The target is a glycosyltransferase from Granulibacter bethesdensis.

Target sequence: MAISVWQKKKMFQNARDMQSPPSETPSNVISLRGGDTLAVENILNVLIFDPDFYRSRYLDVAEAGIDPVDHYFTVGWREGRQPNAAFDPEAYQTANPDVRDAQINPFAHYLLRGYREGRPLR

Starting minibinder sequence: EESELLKIFLILFSILEKFDSKEIPEEIKEVFRELQEERENNEFVMAQLKFFEKLIDEMFIFHLIEQNR

Predicted structure:
Amino acid sequence: MAISVWQKKKMFQNARDMQSPPSETPSNVISLRGGDTLAVENILNVLIFDPDFYRSRYLDVAEAGIDPVDHYFTVGWREGRQPNAAFDPEAYQTANPDVRDAQINPFAHYLLRGYREGRPLR
Amino acid sequence: EESELLKIFLILFSILEKFDSKEIPEEIKEVFRELQEERENNEFVMAQLKFFEKLIDEMFIFHLIEQNR
């Protein structure tokens, strides 16, 4: 059993996101619905740090040969960079002003607390 | 199957929220080991493991802030 549906889906997502910004549907009714046919794909895309997306989106990281995980945790989150195509840190902080005011990593906050608390992504 | 990966990730993040420790629980290590064995060339999985270790440092900080209320 070679490549999973997850990895195949990720490759499609990366190709699409390289062509356009990741904010096509602001209300984004297809995310976090659980049980919806697209909810599984969107949940994984939101919860996973995507190093291929990161290098494709941020050529300065790719050209410098910097590990995307290291870059994101030291510099990238403070610059508002996206950890994957589905999580927009500015939208999350706008929808959750206490997270913005705390000056903490918004993606880490979502993963550790916000997802379970049902916080809006935008 | 993608639903199993999602289930594993949700379990991992749920367990992390419960722990004050910087150590990854053995149950989570077993899940990652199984993912590595099931998928050859698992650079994506290895990146997730590294990301998870970094996330644990953030979890410790979040926990300290919450306890200081």
């Amino acid at each position: 059993m070679a490549i999973s549906v997850w990895q195949k889906k990720k490759m499609f997502q990366n190709a699409r996101d390289m062509q356009s910004p990741p904010s096509e549907t602001p209300s984004n009714v297809i995310s976090l619905r659980g049980g919806d046919t697209l909810a599984v794909e969107n949940i994984l895309n939101v919860l996973i740090f995507d190093p291929d997306f990161y290098r494709s989106r941020y050529l300065d990281v790719a050209e410098a040969g910097i590990d995307p995980v290291d870059h994101y945790f030291t510099v990238g989150w403070r610059e508002g960079r996206q950890p994957n195509a589905a999580f927009d840190p500015e939208a999350y902080q706008t929808a959750n002003p206490d997270v913005r005011d705390a000056q903490i990593n918004p993606f880490a906050h979502y993963l550790l607390r916000g997802y379970r608390e049902g916080r809006p992504l935008r | 199957e993608e639903s199993e990966l999602l289930k594993i990730f949700l379990i991992l993040f749920s367990i992390l929220e419960k722990f004050d420790s910087k150590e990854i629980p053995e149950e989570i290590k077993e899940v990652f080991r199984e993912l590595q064995e099931e998928r050859e060339n698992n650079e994506f999985v290895m990146a997730q493991l590294k990301f998870f270790e970094k996330l644990i440092d953030e979890m410790f900080i979040f926990h300290l802030i919450e306890q200081n209320r």

All structures, and all gains, losses and unchanged outcomes, are computed rather than measured.

## Mutant 1

Should the binder carry N42L/Q48Y, its predicted affinity will fall sharply. Loop residue N42 has no persistent partner, whereas Q48 on helix 3 hydrogen-bonds to the backbone of target F49. Tyrosine may fit poorly there, but the mutant cannot be placed reliably, so the cause is uncertain. The starting design is kept.

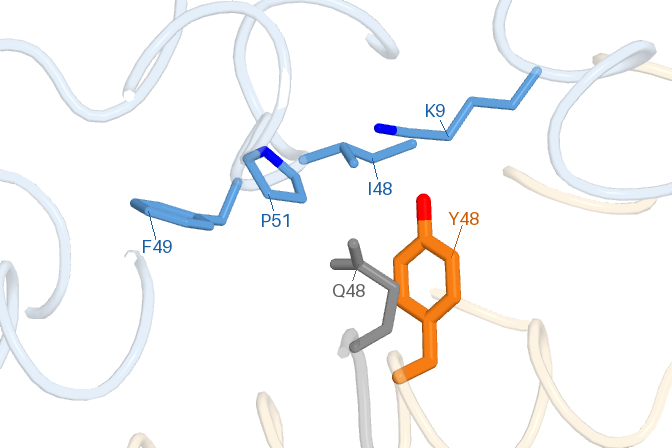
Q48Y near target I48, F49 and P51, with the old side chain gray, the new one orange and target residues blue. In every panel, a dashed line is a polar contact in that particular model; a bond that most other predictions lack is treated as absent in the text.

## Mutant 2

Due to L6K/F9L, the modelled interaction is reinforced, and both mutations are kept. On helix 1, position 6 leaves target V40 and L44, and position 9 leaves target I48. The binder shifts, and its D20 gains a salt bridge to target R116. The benefit may come from this repositioning, since neither new side chain makes a lasting contact.

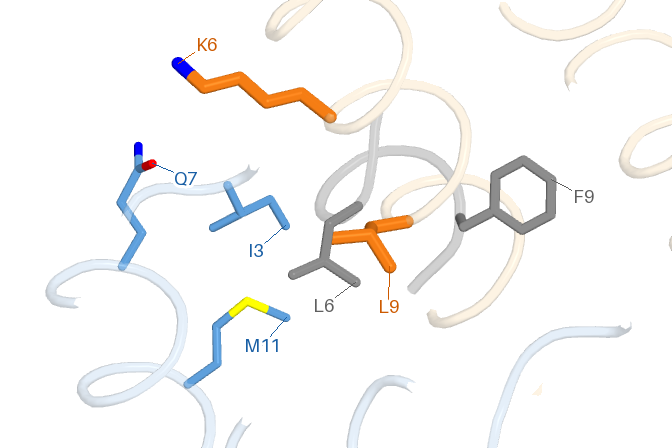
L6K/F9L near target I3, Q7 and M11, with the old binder overlaid on the new pose.

## Mutant 3

The model suggests that E2W/L5W/L16I leaves affinity about where it was, and the mutations are dropped. On helix 1, W2 grazes target D17 and W5 rests against target K10 and I48. As the binder shifts, position 16 trades target L111 and Y115 for R116. The added packing may merely offset what is lost.

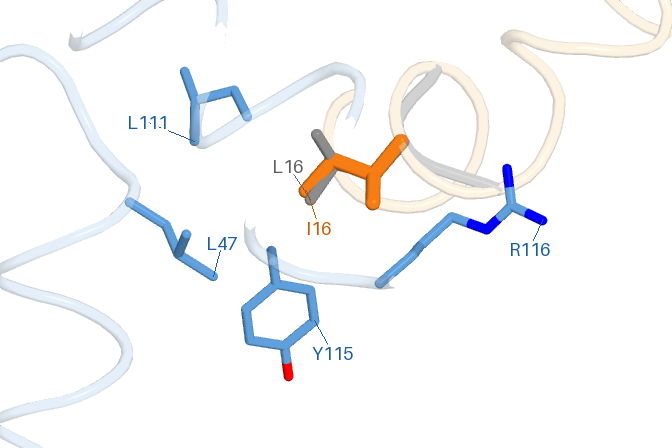
L16I near target L111, Y115 and R116, with the old binder overlaid.

## Mutant 4

The binder bearing F44W/F62L is predicted to engage the target about as tightly as the best design so far. On helix 3, the larger W44 reaches target I48 as well as P51, while the smaller L62 loses target I104 and A108 but gains R113. Binder D20 also loses its salt bridge. These changes may cancel, and neither mutation is kept.

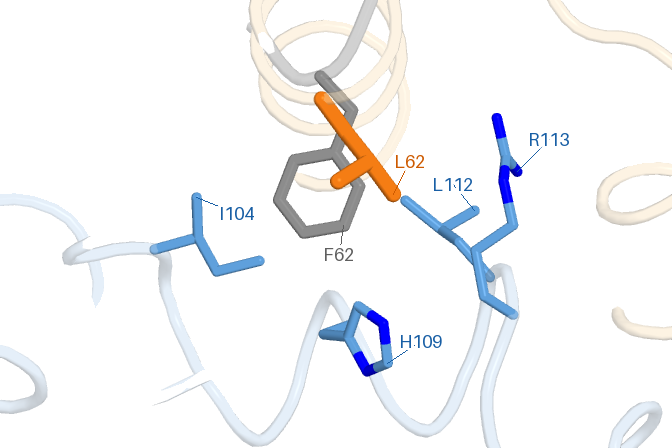
F62L near target I104, H109, L112 and R113, with the old binder overlaid.

## Mutant 5

Should the binder carry A47M/M59Q, its computed affinity will rise. On helix 3, the longer M47 extends from target P51 to P68. Q59 preserves methionine's packing against target L112 and adds a hydrogen bond to R113, as its amide allows. Either mutation could contribute, and both are carried forward.

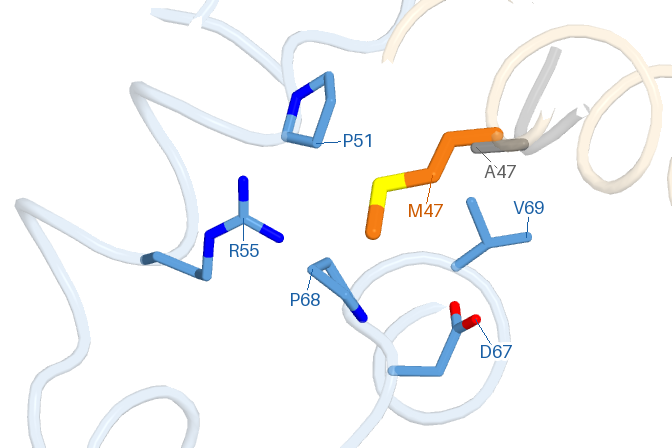
A47M near target P51 and P68, with the old binder overlaid.

## Mutant 6

Due to L10A/E17Q/R69Q, the predicted interaction is undermined, and the mutant is set aside. On helix 1, position 17 loses a marginal contact with target R116. Position 10 and the terminal position 69 have no stable partner before or after. The binder moves, but the contacts do not explain the decline.

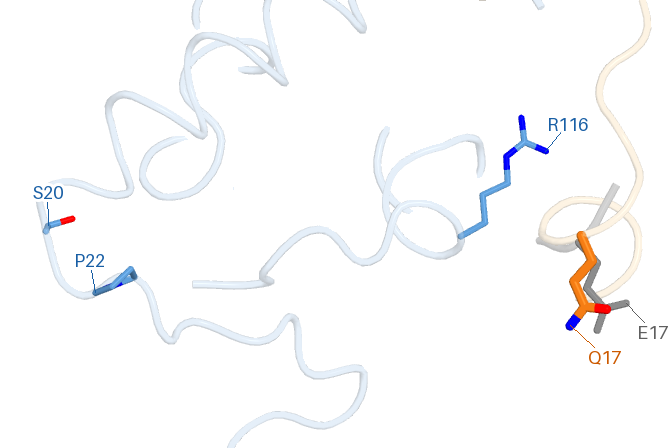
E17Q near target S20, P22 and R116.

## Mutant 7

The model suggests that F13L/E58I/R69Q leaves affinity higher than before, and all are kept. Position 13 on helix 1, lately out of contact, now meets target L111. On helix 3, I58 adds target A108 and L112 to the F73 that glutamate reached, and a nonpolar side chain plausibly suits this hydrophobic patch better. Q69 stays unengaged. In the shifted pose, binder K6 lies against target L44 and I48 and hydrogen-bonds to N45.

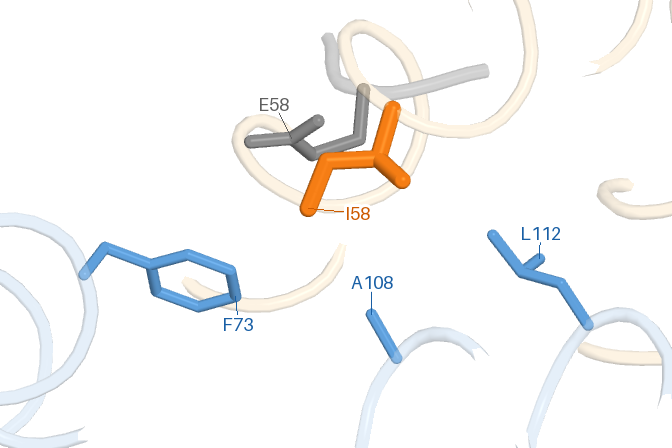
E58I near target F73, A108 and L112, with the old binder overlaid.

## Mutant 8

The binder bearing S3M/Q67A is expected to engage the target about as tightly as the best design so far. Position 3 on helix 1 exchanges a hydrogen bond to target E41 for packing against it, perhaps an even trade. Position 67 on helix 3 remains without a partner. Neither mutation is retained.

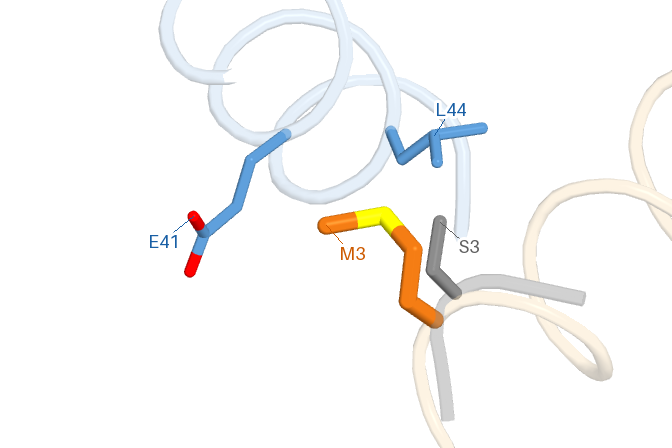
S3M near target E41 and L44.

## Mutant 9

Should the binder carry K18D/I24E, its predicted affinity will fall steeply. D18 on helix 1 removes a positive charge near target R116 but only brushes that residue, and loop position 24 has no lasting contact in either form. The interface offers no clear explanation, though a charge replacing I24 might disturb the binder's own fold. Both mutations are discarded.

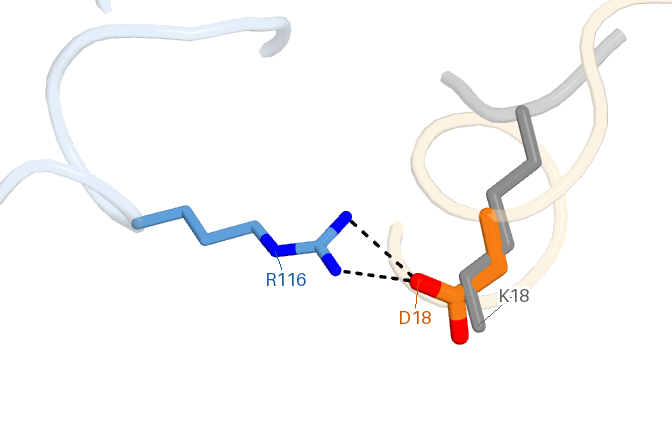
K18D near target R116, with the old binder overlaid.

## Mutant 10

Due to K50R/E66L, the modelled interaction is severely undermined, and the pair is dropped. On helix 3, R50 keeps the salt bridges to target D67 and D70 but loses lysine's packing against D67 and V69. L66 touches target H109 and R113 but cannot form glutamate's salt bridge to R113. Binder K6 also disengages as the pose changes. Any of these losses could matter.

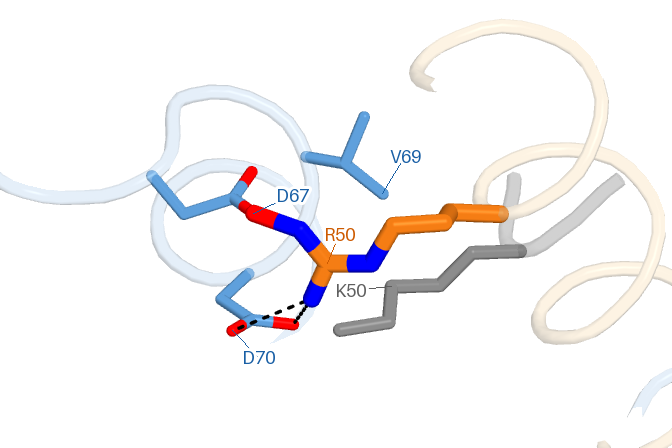
K50R near target D67, V69 and D70, with the old binder overlaid.

## Mutant 11

The model suggests that E2R/E17Q leaves affinity roughly unchanged, and the mutant is not adopted. On helix 1, R2 gains a salt bridge to target D52. Position 17 stays against target L112 but exchanges its salt bridge to R116 for a hydrogen bond to the L111 backbone. The polar gains and losses may balance.

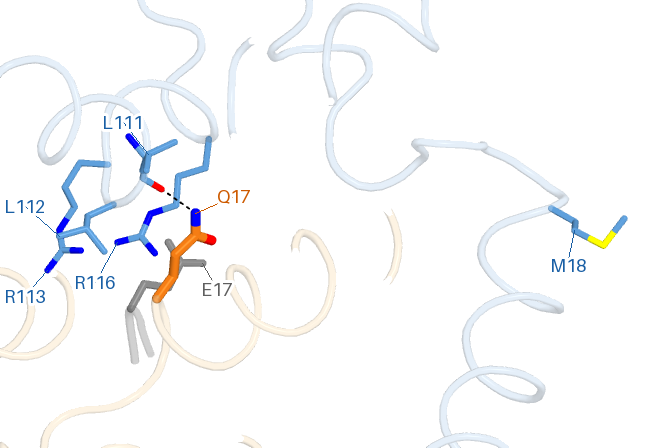
E17Q near target L111, L112 and R116.

## Mutant 12

The binder bearing K50G/L55F is predicted to engage the target far less tightly than the best design so far, and is discarded. On helix 3, glycine removes the side chain that pairs with target D67 and D70, and tends to destabilize helices. Phenylalanine may crowd the site L55 occupies against target A108 and L112. Without a trustworthy pose, both explanations remain conjecture.

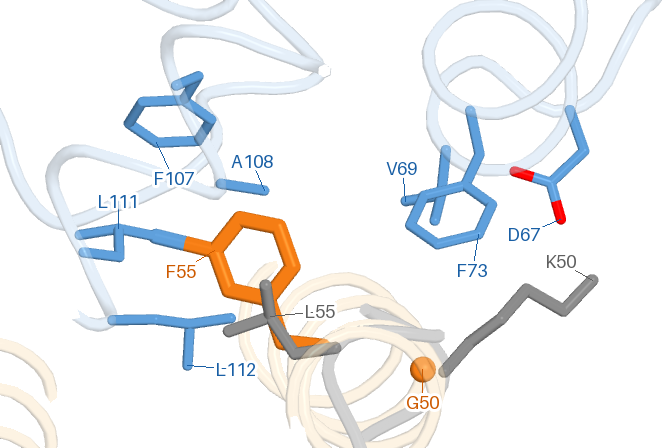
K50G/L55F near target D67, V69, A108 and L112.

## Mutant 13

Should the binder carry L10A/E17Q, its computed affinity will rise. On helix 1, A10 only grazes target L44, where leucine packed. Q17 stays against target L112 and replaces the R116 salt bridge with hydrogen bonds to both R116 and the L111 backbone. The pair is kept. Mutant 6 contains the same pair but lacks F13L/E58I, so its value appears to depend on the surrounding interface.

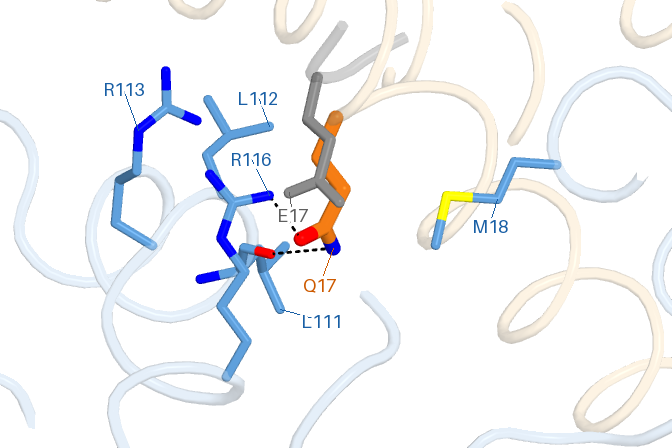
E17Q near target L111, L112, R113 and R116.

## Mutant 14

Due to I11S/K18D/Q48N, the predicted interaction is weakened, and none is kept. On helix 1, S11 gains contacts with target M11 and N14, and D18 forms a salt bridge to target R116. On helix 3, N48 preserves the hydrogen bond to the target F49 backbone. Binder E43 now lies near target D52, and repulsion between them may contribute, but the cause is unresolved.

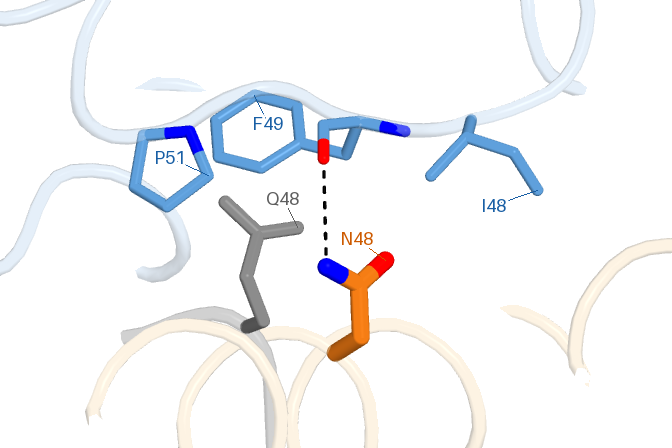
Q48N near target I48, F49 and P51.

## Mutant 15

The model suggests that A10E/L16V/E66P leaves affinity far lower than before, and all are dropped. On helix 1, E10 loses a faint contact with target L44, while V16 gains target L47, L111 and Y115. P66 abolishes the salt bridge to target R113, and binder Q59 and F62 also let go of that arginine. Proline may distort the end of helix 3, although its effect is not isolated.

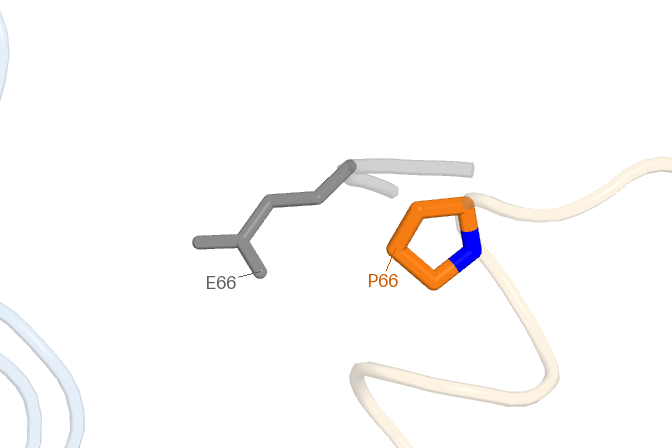
E66P with the old binder overlaid and no target residue near enough to draw.

## Mutant 16

The binder bearing K18D/M47T is expected to engage the target about as tightly as the best design so far, and is not adopted. D18 on helix 1 gains a salt bridge to target R116, possibly offset on helix 3, where the shorter T47 keeps target P51 but loses P68. This hints that the accompanying mutations, more than K18D, account for the declines in mutants 9 and 14.

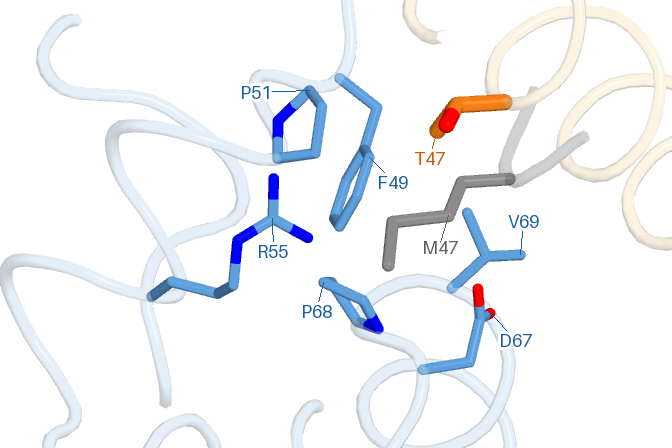
M47T near target P51 and P68.

## Final design and target preferences

Mutant 13 is the best overall, with a confidently modelled interface and far better predicted binding than the start. It carries L6K/F9L/L10A/F13L/E17Q/A47M/E58I/M59Q/R69Q.

Final sequence: EESELKKILAILLSILQKFDSKEIPEEIKEVFRELQEERENNEFVMMQLKFFEKLIDIQFIFHLIEQNQ

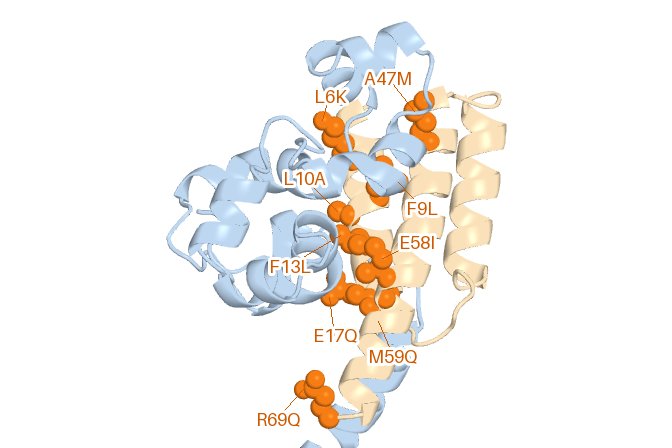
The final complex, with the target pale blue, the binder pale orange and side chains that differ from the start as orange spheres.

The predictions favor a hydrophobic face on binder helix 3, where aromatic F51 and F62 and aliphatic L55 and I58 cover the target surface around F49, F73, A108, L111 and L112. Binder F44 and M47 extend this face to target P51. Polar partners border it: binder K50 and K54 for target D67 and D70, binder E43 for target R55, binder Q48 for the target F49 backbone, and binder Q59 and E66 for target R113.

On helix 1, they favor leucines at 9 and 13 against target L47, I48 and L111, along with side chains that both pack and hydrogen-bond: K6 near target L44 and N45, and Q17 near target L112 and R116.

They disfavor designs that replace binder Q48, K50 or E66, enlarge L55, charge position 24, or put glycine or proline in helix 3. Because every mutant combines mutations, each of these preferences is an inference.